# A nanobody against a PaaI family thioesterase from Planctomycetota

Target sequence: MTLPIDPVATMPVSALLGLVFVERSASEAVLELPLRAELLQGQGRVHGGILATLADTAAVWLLLPQVAEGHTLTSIEFKLNFVRPAVLERGPVRALAKLVRRGRAVALADVELSQQGQLVAKGLFTYLQPELDERGGV

Starting nanobody, numbered sequentially along the chain: QVQLQESGGGLVEAGGSLRLSCLGSGLTLRYPAMGWFRQAPGKEREFVASIVLIFDYTNYADSVKGRFTISRDNAKNTVYLQMSSLKPEDTAVYYCAGLKRNKFDVWGQGTQVTVSS

Folding the sequences together gives this model.
Amino acid sequence: MTLPIDPVATMPVSALLGLVFVERSASEAVLELPLRAELLQGQGRVHGGILATLADTAAVWLLLPQVAEGHTLTSIEFKLNFVRPAVLERGPVRALAKLVRRGRAVALADVELSQQGQLVAKGLFTYLQPELDERGGV
Amino acid sequence: QVQLQESGGGLVEAGGSLRLSCLGSGLTLRYPAMGWFRQAPGKEREFVASIVLIFDYTNYADSVKGRFTISRDNAKNTVYLQMSSLKPEDTAVYYCAGLKRNKFDVWGQGTQVTVSS
Repeated sequence: MTLPIDPVATMPVSALLGLVFVERSASEAVLELPLRAELLQGQGRVHGGILATLADTAAVWLLLPQVAEGHTLTSIEFKLNFVRPAVLERGPVRALAKLVRRGRAVALADVELSQQGQLVAKGLFTYLQPELDERGGV
Repeated sequence: QVQLQESGGGLVEAGGSLRLSCLGSGLTLRYPAMGWFRQAPGKEREFVASIVLIFDYTNYADSVKGRFTISRDNAKNTVYLQMSSLKPEDTAVYYCAGLKRNKFDVWGQGTQVTVSS
């Protein structure tokens, strides 16, 4: 059967990057980034900002479904350490987000990025869980 | 493995309305998106509507835009298809499906919708 619409392809940044939503549980989420030349920086490695976007998206994908009714999730800060380059020839980059702590106001996720099972980057991602206002904003 | 179960089908006169439901244990946690599809006798299964379950971002087939609305209720683990201004051409078995690895890969058994002229 041919499916005419991929709903992931209609989400702006996810569609732009070609992110693949692999699986999720209450405590973990897995995304993949298939690589292509447009994602590289000038020396042939995947751009660090692209990797940061992948990691942030994985953390949001993990955390947002369990935010309290009438609330949402917004980034406060993150730190991401790059420990190995990601390169086109080694296939997709995998993001594994793990729940560290969900408090009332703040949620924290640990994200690891890997390629072929080898660590590429690791960091902590901190989010506020604010109440939505009457117009769906914060 | 999560089982999806559709309900709400039936016989309705042209111009009428029906609301279909899709119930799935763990639906919101397991699937980034859900979709409705339909299959008329002798035709291939076709896309009707989809919803991204975190952001309520929706998509519709051109043939149903303005008449059908997809929605969800996380507390009930349910996705809905509100169908209005029904036409005989909408007669089909309607299926809900869950997205996995960017493909609609988990399916319910279907519910029959019949629109009389």

Every structure and binding effect here is a computational prediction, and none was measured.

## The loops around the target's P7 and F21

Problem: Does V52→L reduce the binder's predicted affinity?

Solution: Yes, it seems to decrease. In CDR2, V52 rests against the target's P7 and M11. With leucine, no reliable complex emerges, perhaps because its longer, branched end fits poorly there.

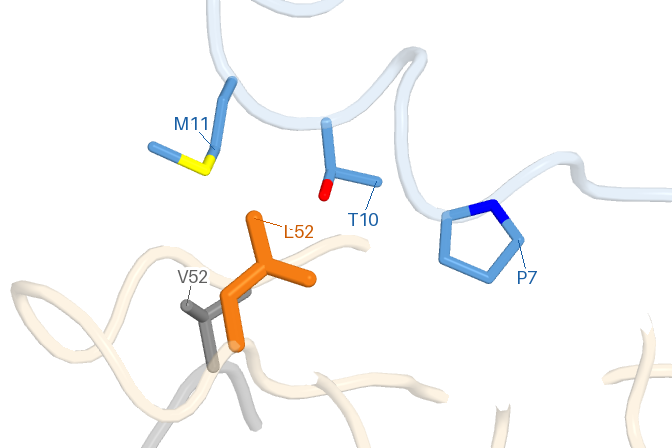
V52→L near target P7, T10 and M11, with the old side chain gray, the new one orange and target residues blue. Throughout, dashed lines are the polar contacts of just the one model drawn; some don't hold up in repeat predictions, and the text doesn't count them.

Problem: Would the F104→W variant be preferred over the parent, still the starting design?

Solution: No, the parent is predicted to bind better. F104 in CDR3 lies on the target's L3 and P7. Tryptophan leaves the binding mode uncertain, suggesting little room for a double ring.

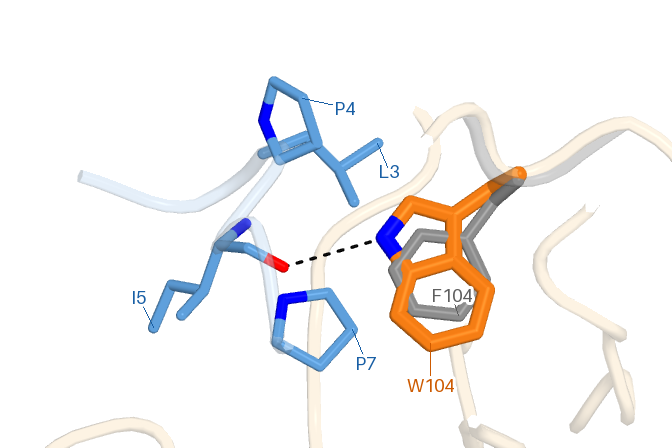
F104→W beside target L3, P4, I5 and P7.

Problem: If we make L29→M/R101→T, do we lose affinity?

Solution: Yes, predicted affinity falls. CDR1's L29 touches target Q66 and hydrogen-bonds through its backbone to R24. CDR3's R101 pairs backbones with target F21, contacts V22 and forms a salt bridge with E32. Threonine cannot supply that charge, but without a dependable pose neither replacement can be singled out.

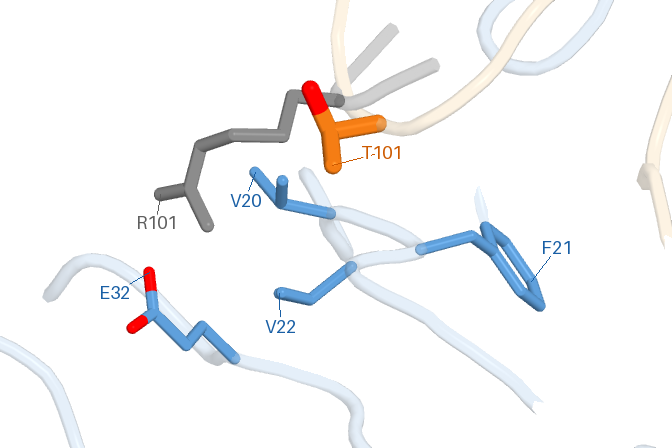
R101→T, overlaid on the parent's pose, near target V20, F21, V22 and E32.

Problem: Up, down or flat: predicted binding after R101→G/F104→Y?

Solution: Down, with no convincing placement. Glycine removes the side chain that reaches target V22 and E32, while tyrosine brings a hydroxyl toward the nonpolar L3 and P7. Either could be costly.

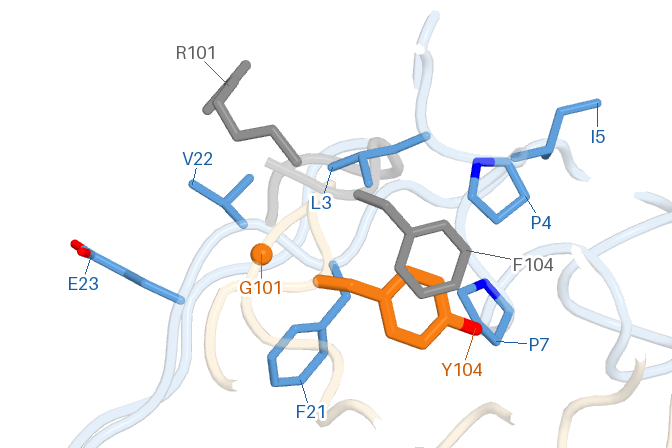
R101→G/F104→Y near target L3, P7, F21 and V22.

Problem: Is the P32→L/R101→G variant likely to gain or lose affinity?

Solution: It is predicted to lose affinity. CDR1's P32 sits against the target's F21 and W61. Enlarging it while stripping the binder's R101 side chain gives an unresolved pose, so the two effects remain entangled.

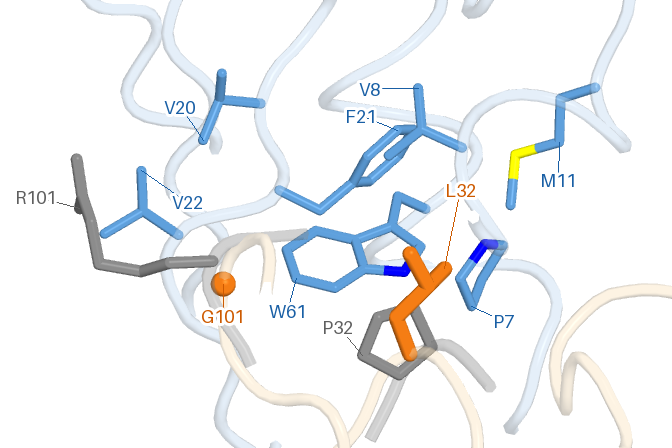
P32→L/R101→G near target M11, F21, V22 and W61.

Problem: Does L29→S/F104→W reduce predicted affinity?

Solution: Yes, it seems to decrease, and the docking is again uncertain. Serine offers less surface to target Q66, but the tryptophan already hurts alone, so we learn little about serine.

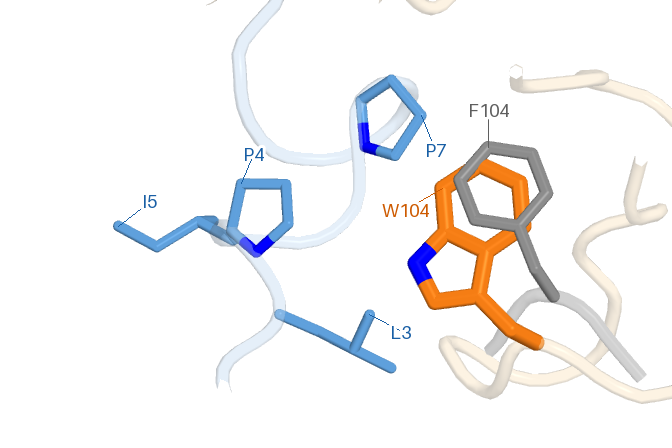
F104→W, in the double variant, beside target L3, P4, I5 and P7.

## The surfaces at the target's W61 and D6

Problem: Would P32→L alone be preferred over the parent?

Solution: Yes, it is predicted to bind far better. Leucine keeps proline's contacts with target F21 and W61 and also reaches M11, plausibly filling a hydrophobic hollow. This implicates R101→G in the earlier pair's loss. The variant becomes the parent.

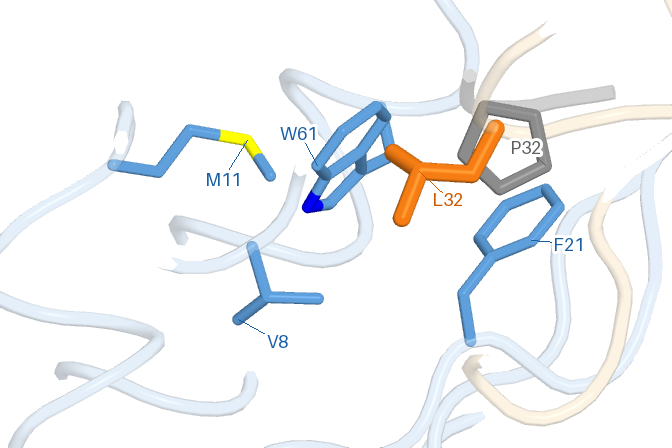
P32→L among target V8, M11, F21 and W61.

Problem: If we make L99→Y, do we lose affinity?

Solution: No, we are predicted to gain it. In CDR3, leucine touches target P7; tyrosine keeps that, adds V8 and hydrogen-bonds to D6. A ring with a polar tip seems to suit this mixed surface. The binder's L32 also gains target P7 and V8, though some contacts lapse, including R101's salt bridge. Y99 carries forward.

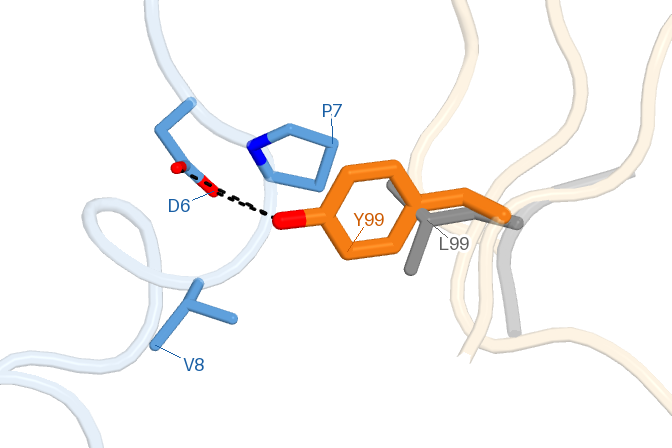
L99→Y beside target D6, P7 and V8.

Problem: Up, down or flat: predicted binding after L29→K/A33→L?

Solution: Sharply down, with no trustworthy pose. In the parent's CDR1, L29 lies against target A26 and Q66, and A33 against P7. Lysine brings positive charge near target R24, and leucine may crowd P7; either could be responsible.

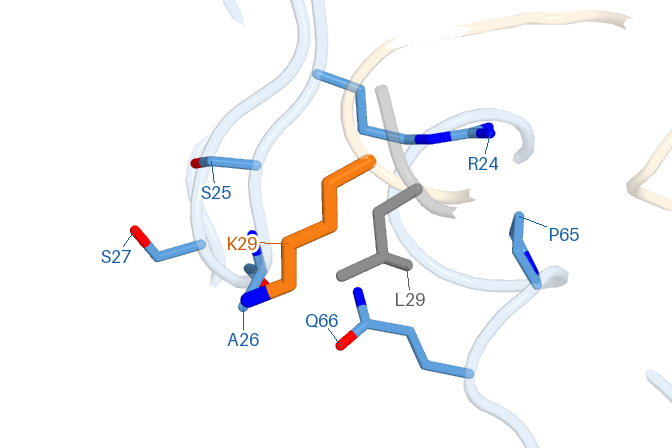
L29→K, overlaid on the parent's pose, near target R24, A26 and Q66.

## CDR2 and the neighbouring loops

Problem: Is the I54→G/F55→Y variant likely to gain or lose affinity?

Solution: It is predicted to gain. In CDR2, glycine gives up isoleucine's packing on target W61 and L64, while residue 55 extends from M11 to L64 as well. The binder's F37, V52 and R72 gain contacts with target P4, M11 and the P65 backbone, respectively, while L32 loses P7 and V8. Perhaps a more flexible loop settles better. Both replacements are kept.

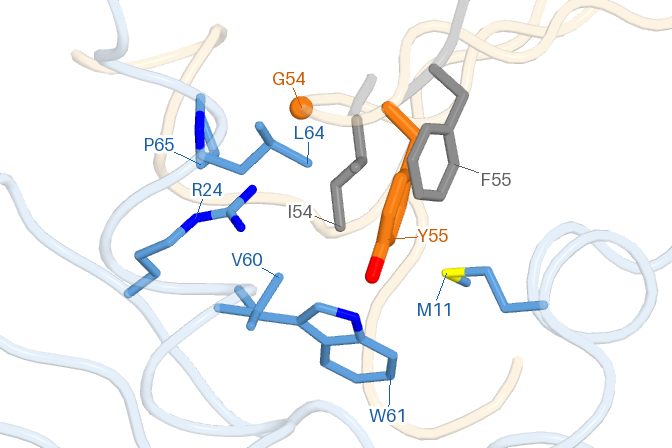
I54→G/F55→Y near target M11, W61, L64 and P65.

Problem: Does R30→S reduce predicted affinity?

Solution: Yes, it seems to decrease. CDR1's R30 only grazes target F21 and R24, and serine is similarly peripheral. The binder's K100 loses target F21 while L29 gains P65, so the contacts offer no clear explanation.

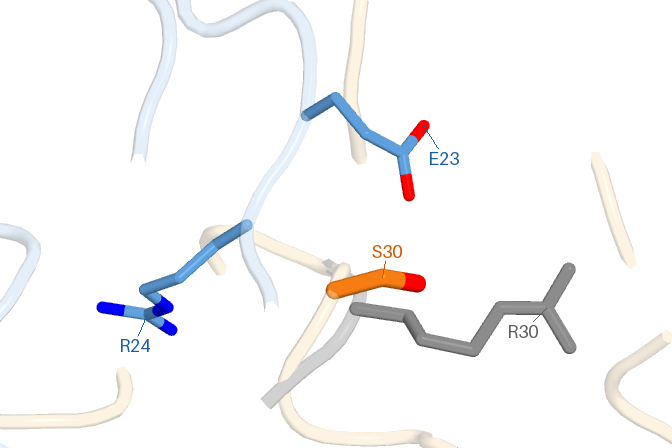
R30→S near target E23 and R24.

Problem: Would the L32→W variant be preferred over the parent?

Solution: No, the parent is predicted to bind far better, and the variant finds no credible pose. The hollow formed by target M11, F21 and W61 apparently favors leucine over proline but cannot take tryptophan.

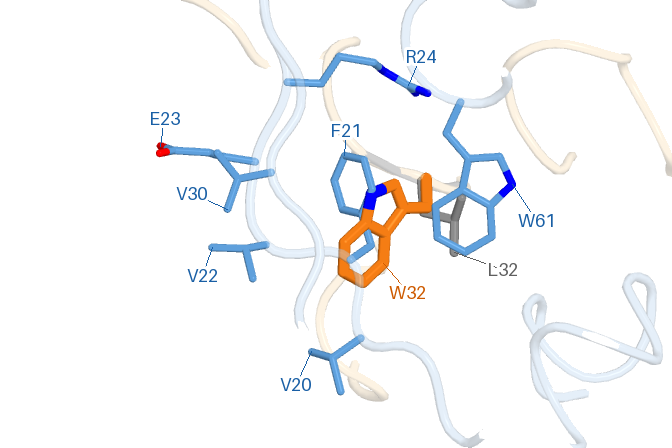
L32→W, overlaid on the parent's pose, near target F21, R24 and W61.

Problem: If we make Y99→V, do we lose affinity?

Solution: Yes, predicted affinity falls steeply. Valine touches target L3 but forfeits the D6 hydrogen bond and P7 packing. The binder's F37 also loses target P4, and V52 and Y55 lose M11, suggesting that Y99 helps seat the wider interface.

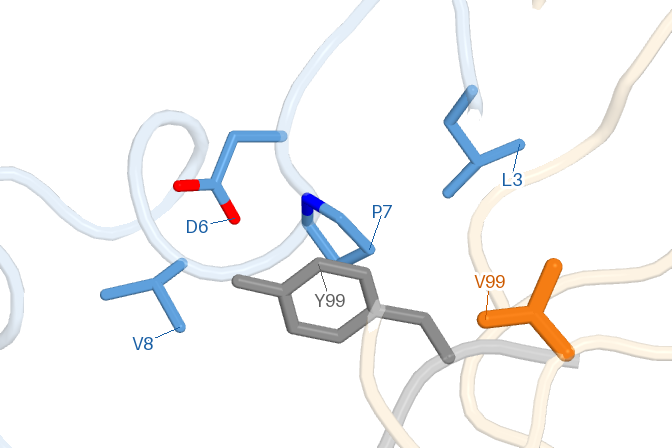
Y99→V near target L3, D6, P7 and V8.

Problem: Up, down or flat: predicted binding after V52→E/D56→G?

Solution: Up. Glutamate keeps valine's contact with target M11, presumably through its nonpolar stem, but loses P7. CDR2's residue 56 has no lasting target contact before or after. The binder's T28 gains a backbone hydrogen bond to target R24, while R72 loses its bond to P65. These shifts do not clearly explain the gain, and the pair enters the parent together.

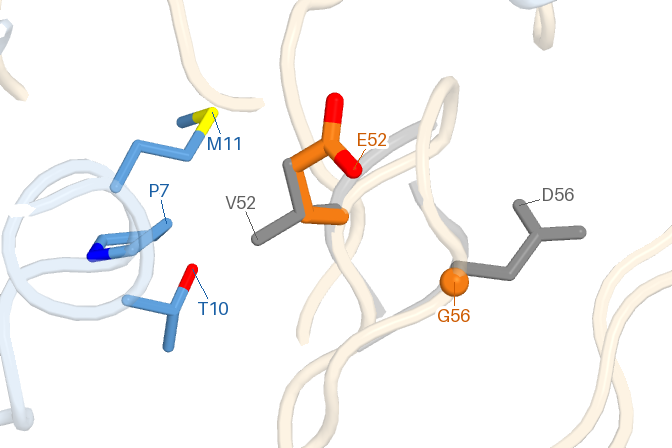
V52→E/D56→G near target P7, T10 and M11.

Problem: Is the N102→R variant likely to gain or lose affinity?

Solution: Likely neither; predicted affinity holds. Both CDR3 side chains lie on target V20, and arginine adds a hydrogen bond to the G18 backbone. That bond may merely replace one with water. The parent keeps N102.

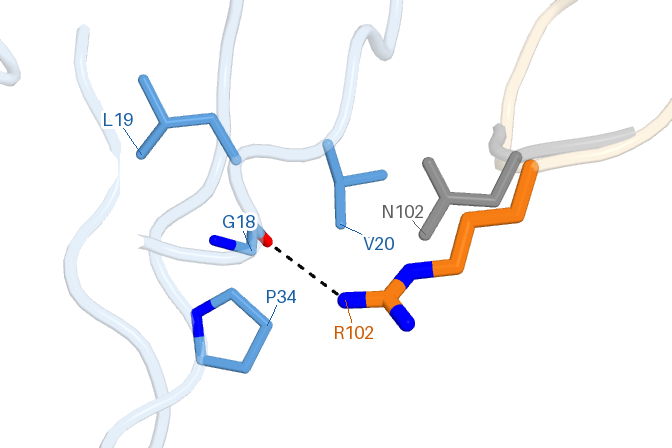
N102→R beside target G18, L19, V20 and P34.

Problem: Does E52→V/Y55→F reduce predicted affinity?

Solution: Yes, it seems to decrease. Valine regains target P7 and phenylalanine adds W61, yet the binder's T28 loses its bond to target R24. Extra hydrophobic contact evidently need not help, although we cannot separate the two reversions. The parent stands.

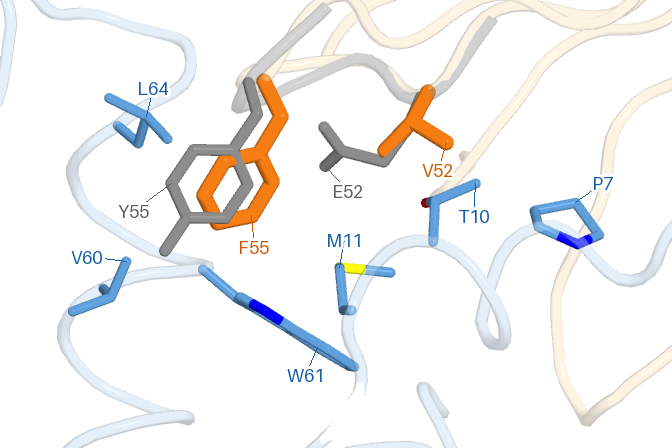
E52→V/Y55→F near target P7, M11, W61 and L64.

## What the target asks of a binder

The best design carries P32→L/V52→E/I54→G/F55→Y/D56→G/L99→Y. It has a confidently modelled interface and is predicted to bind far better than the start.

Final sequence: QVQLQESGGGLVEAGGSLRLSCLGSGLTLRYLAMGWFRQAPGKEREFVASIELGYGYTNYADSVKGRFTISRDNAKNTVYLQMSSLKPEDTAVYYCAGYKRNKFDVWGQGTQVTVSS

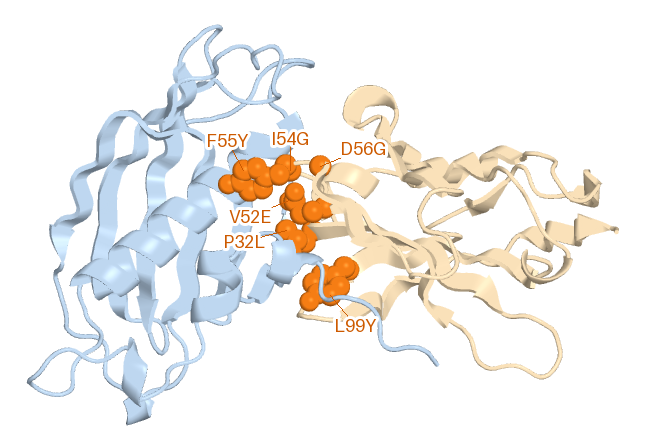
The final complex, with the target pale blue, the binder pale orange and side chains that differ from the start as orange spheres.

The predictions most clearly favor two binder features: a medium-sized aliphatic side chain, leucine, at 32 against target M11, F21 and W61; and tyrosine at 99, covering target P7 while hydrogen-bonding to D6.

In CDR2 they favor E52 and Y55 against target M11, with glycines at 54 and 56, though only paired replacements support this. They also favor retaining the binder's R30, R101 along the target's F21–V22 strand, and F104 over target P4 and P7. Backbone hydrogen bonds from the binder's T28, L29 and Y31 to target R24 secure CDR1 in the model, while position 102 accepts asparagine or arginine.

The predictions disfavor tryptophan at binder positions 32 and 104, leucine at 52, valine at 99, serine at 30, glycine at 101, and lysine at 29 combined with leucine at 33.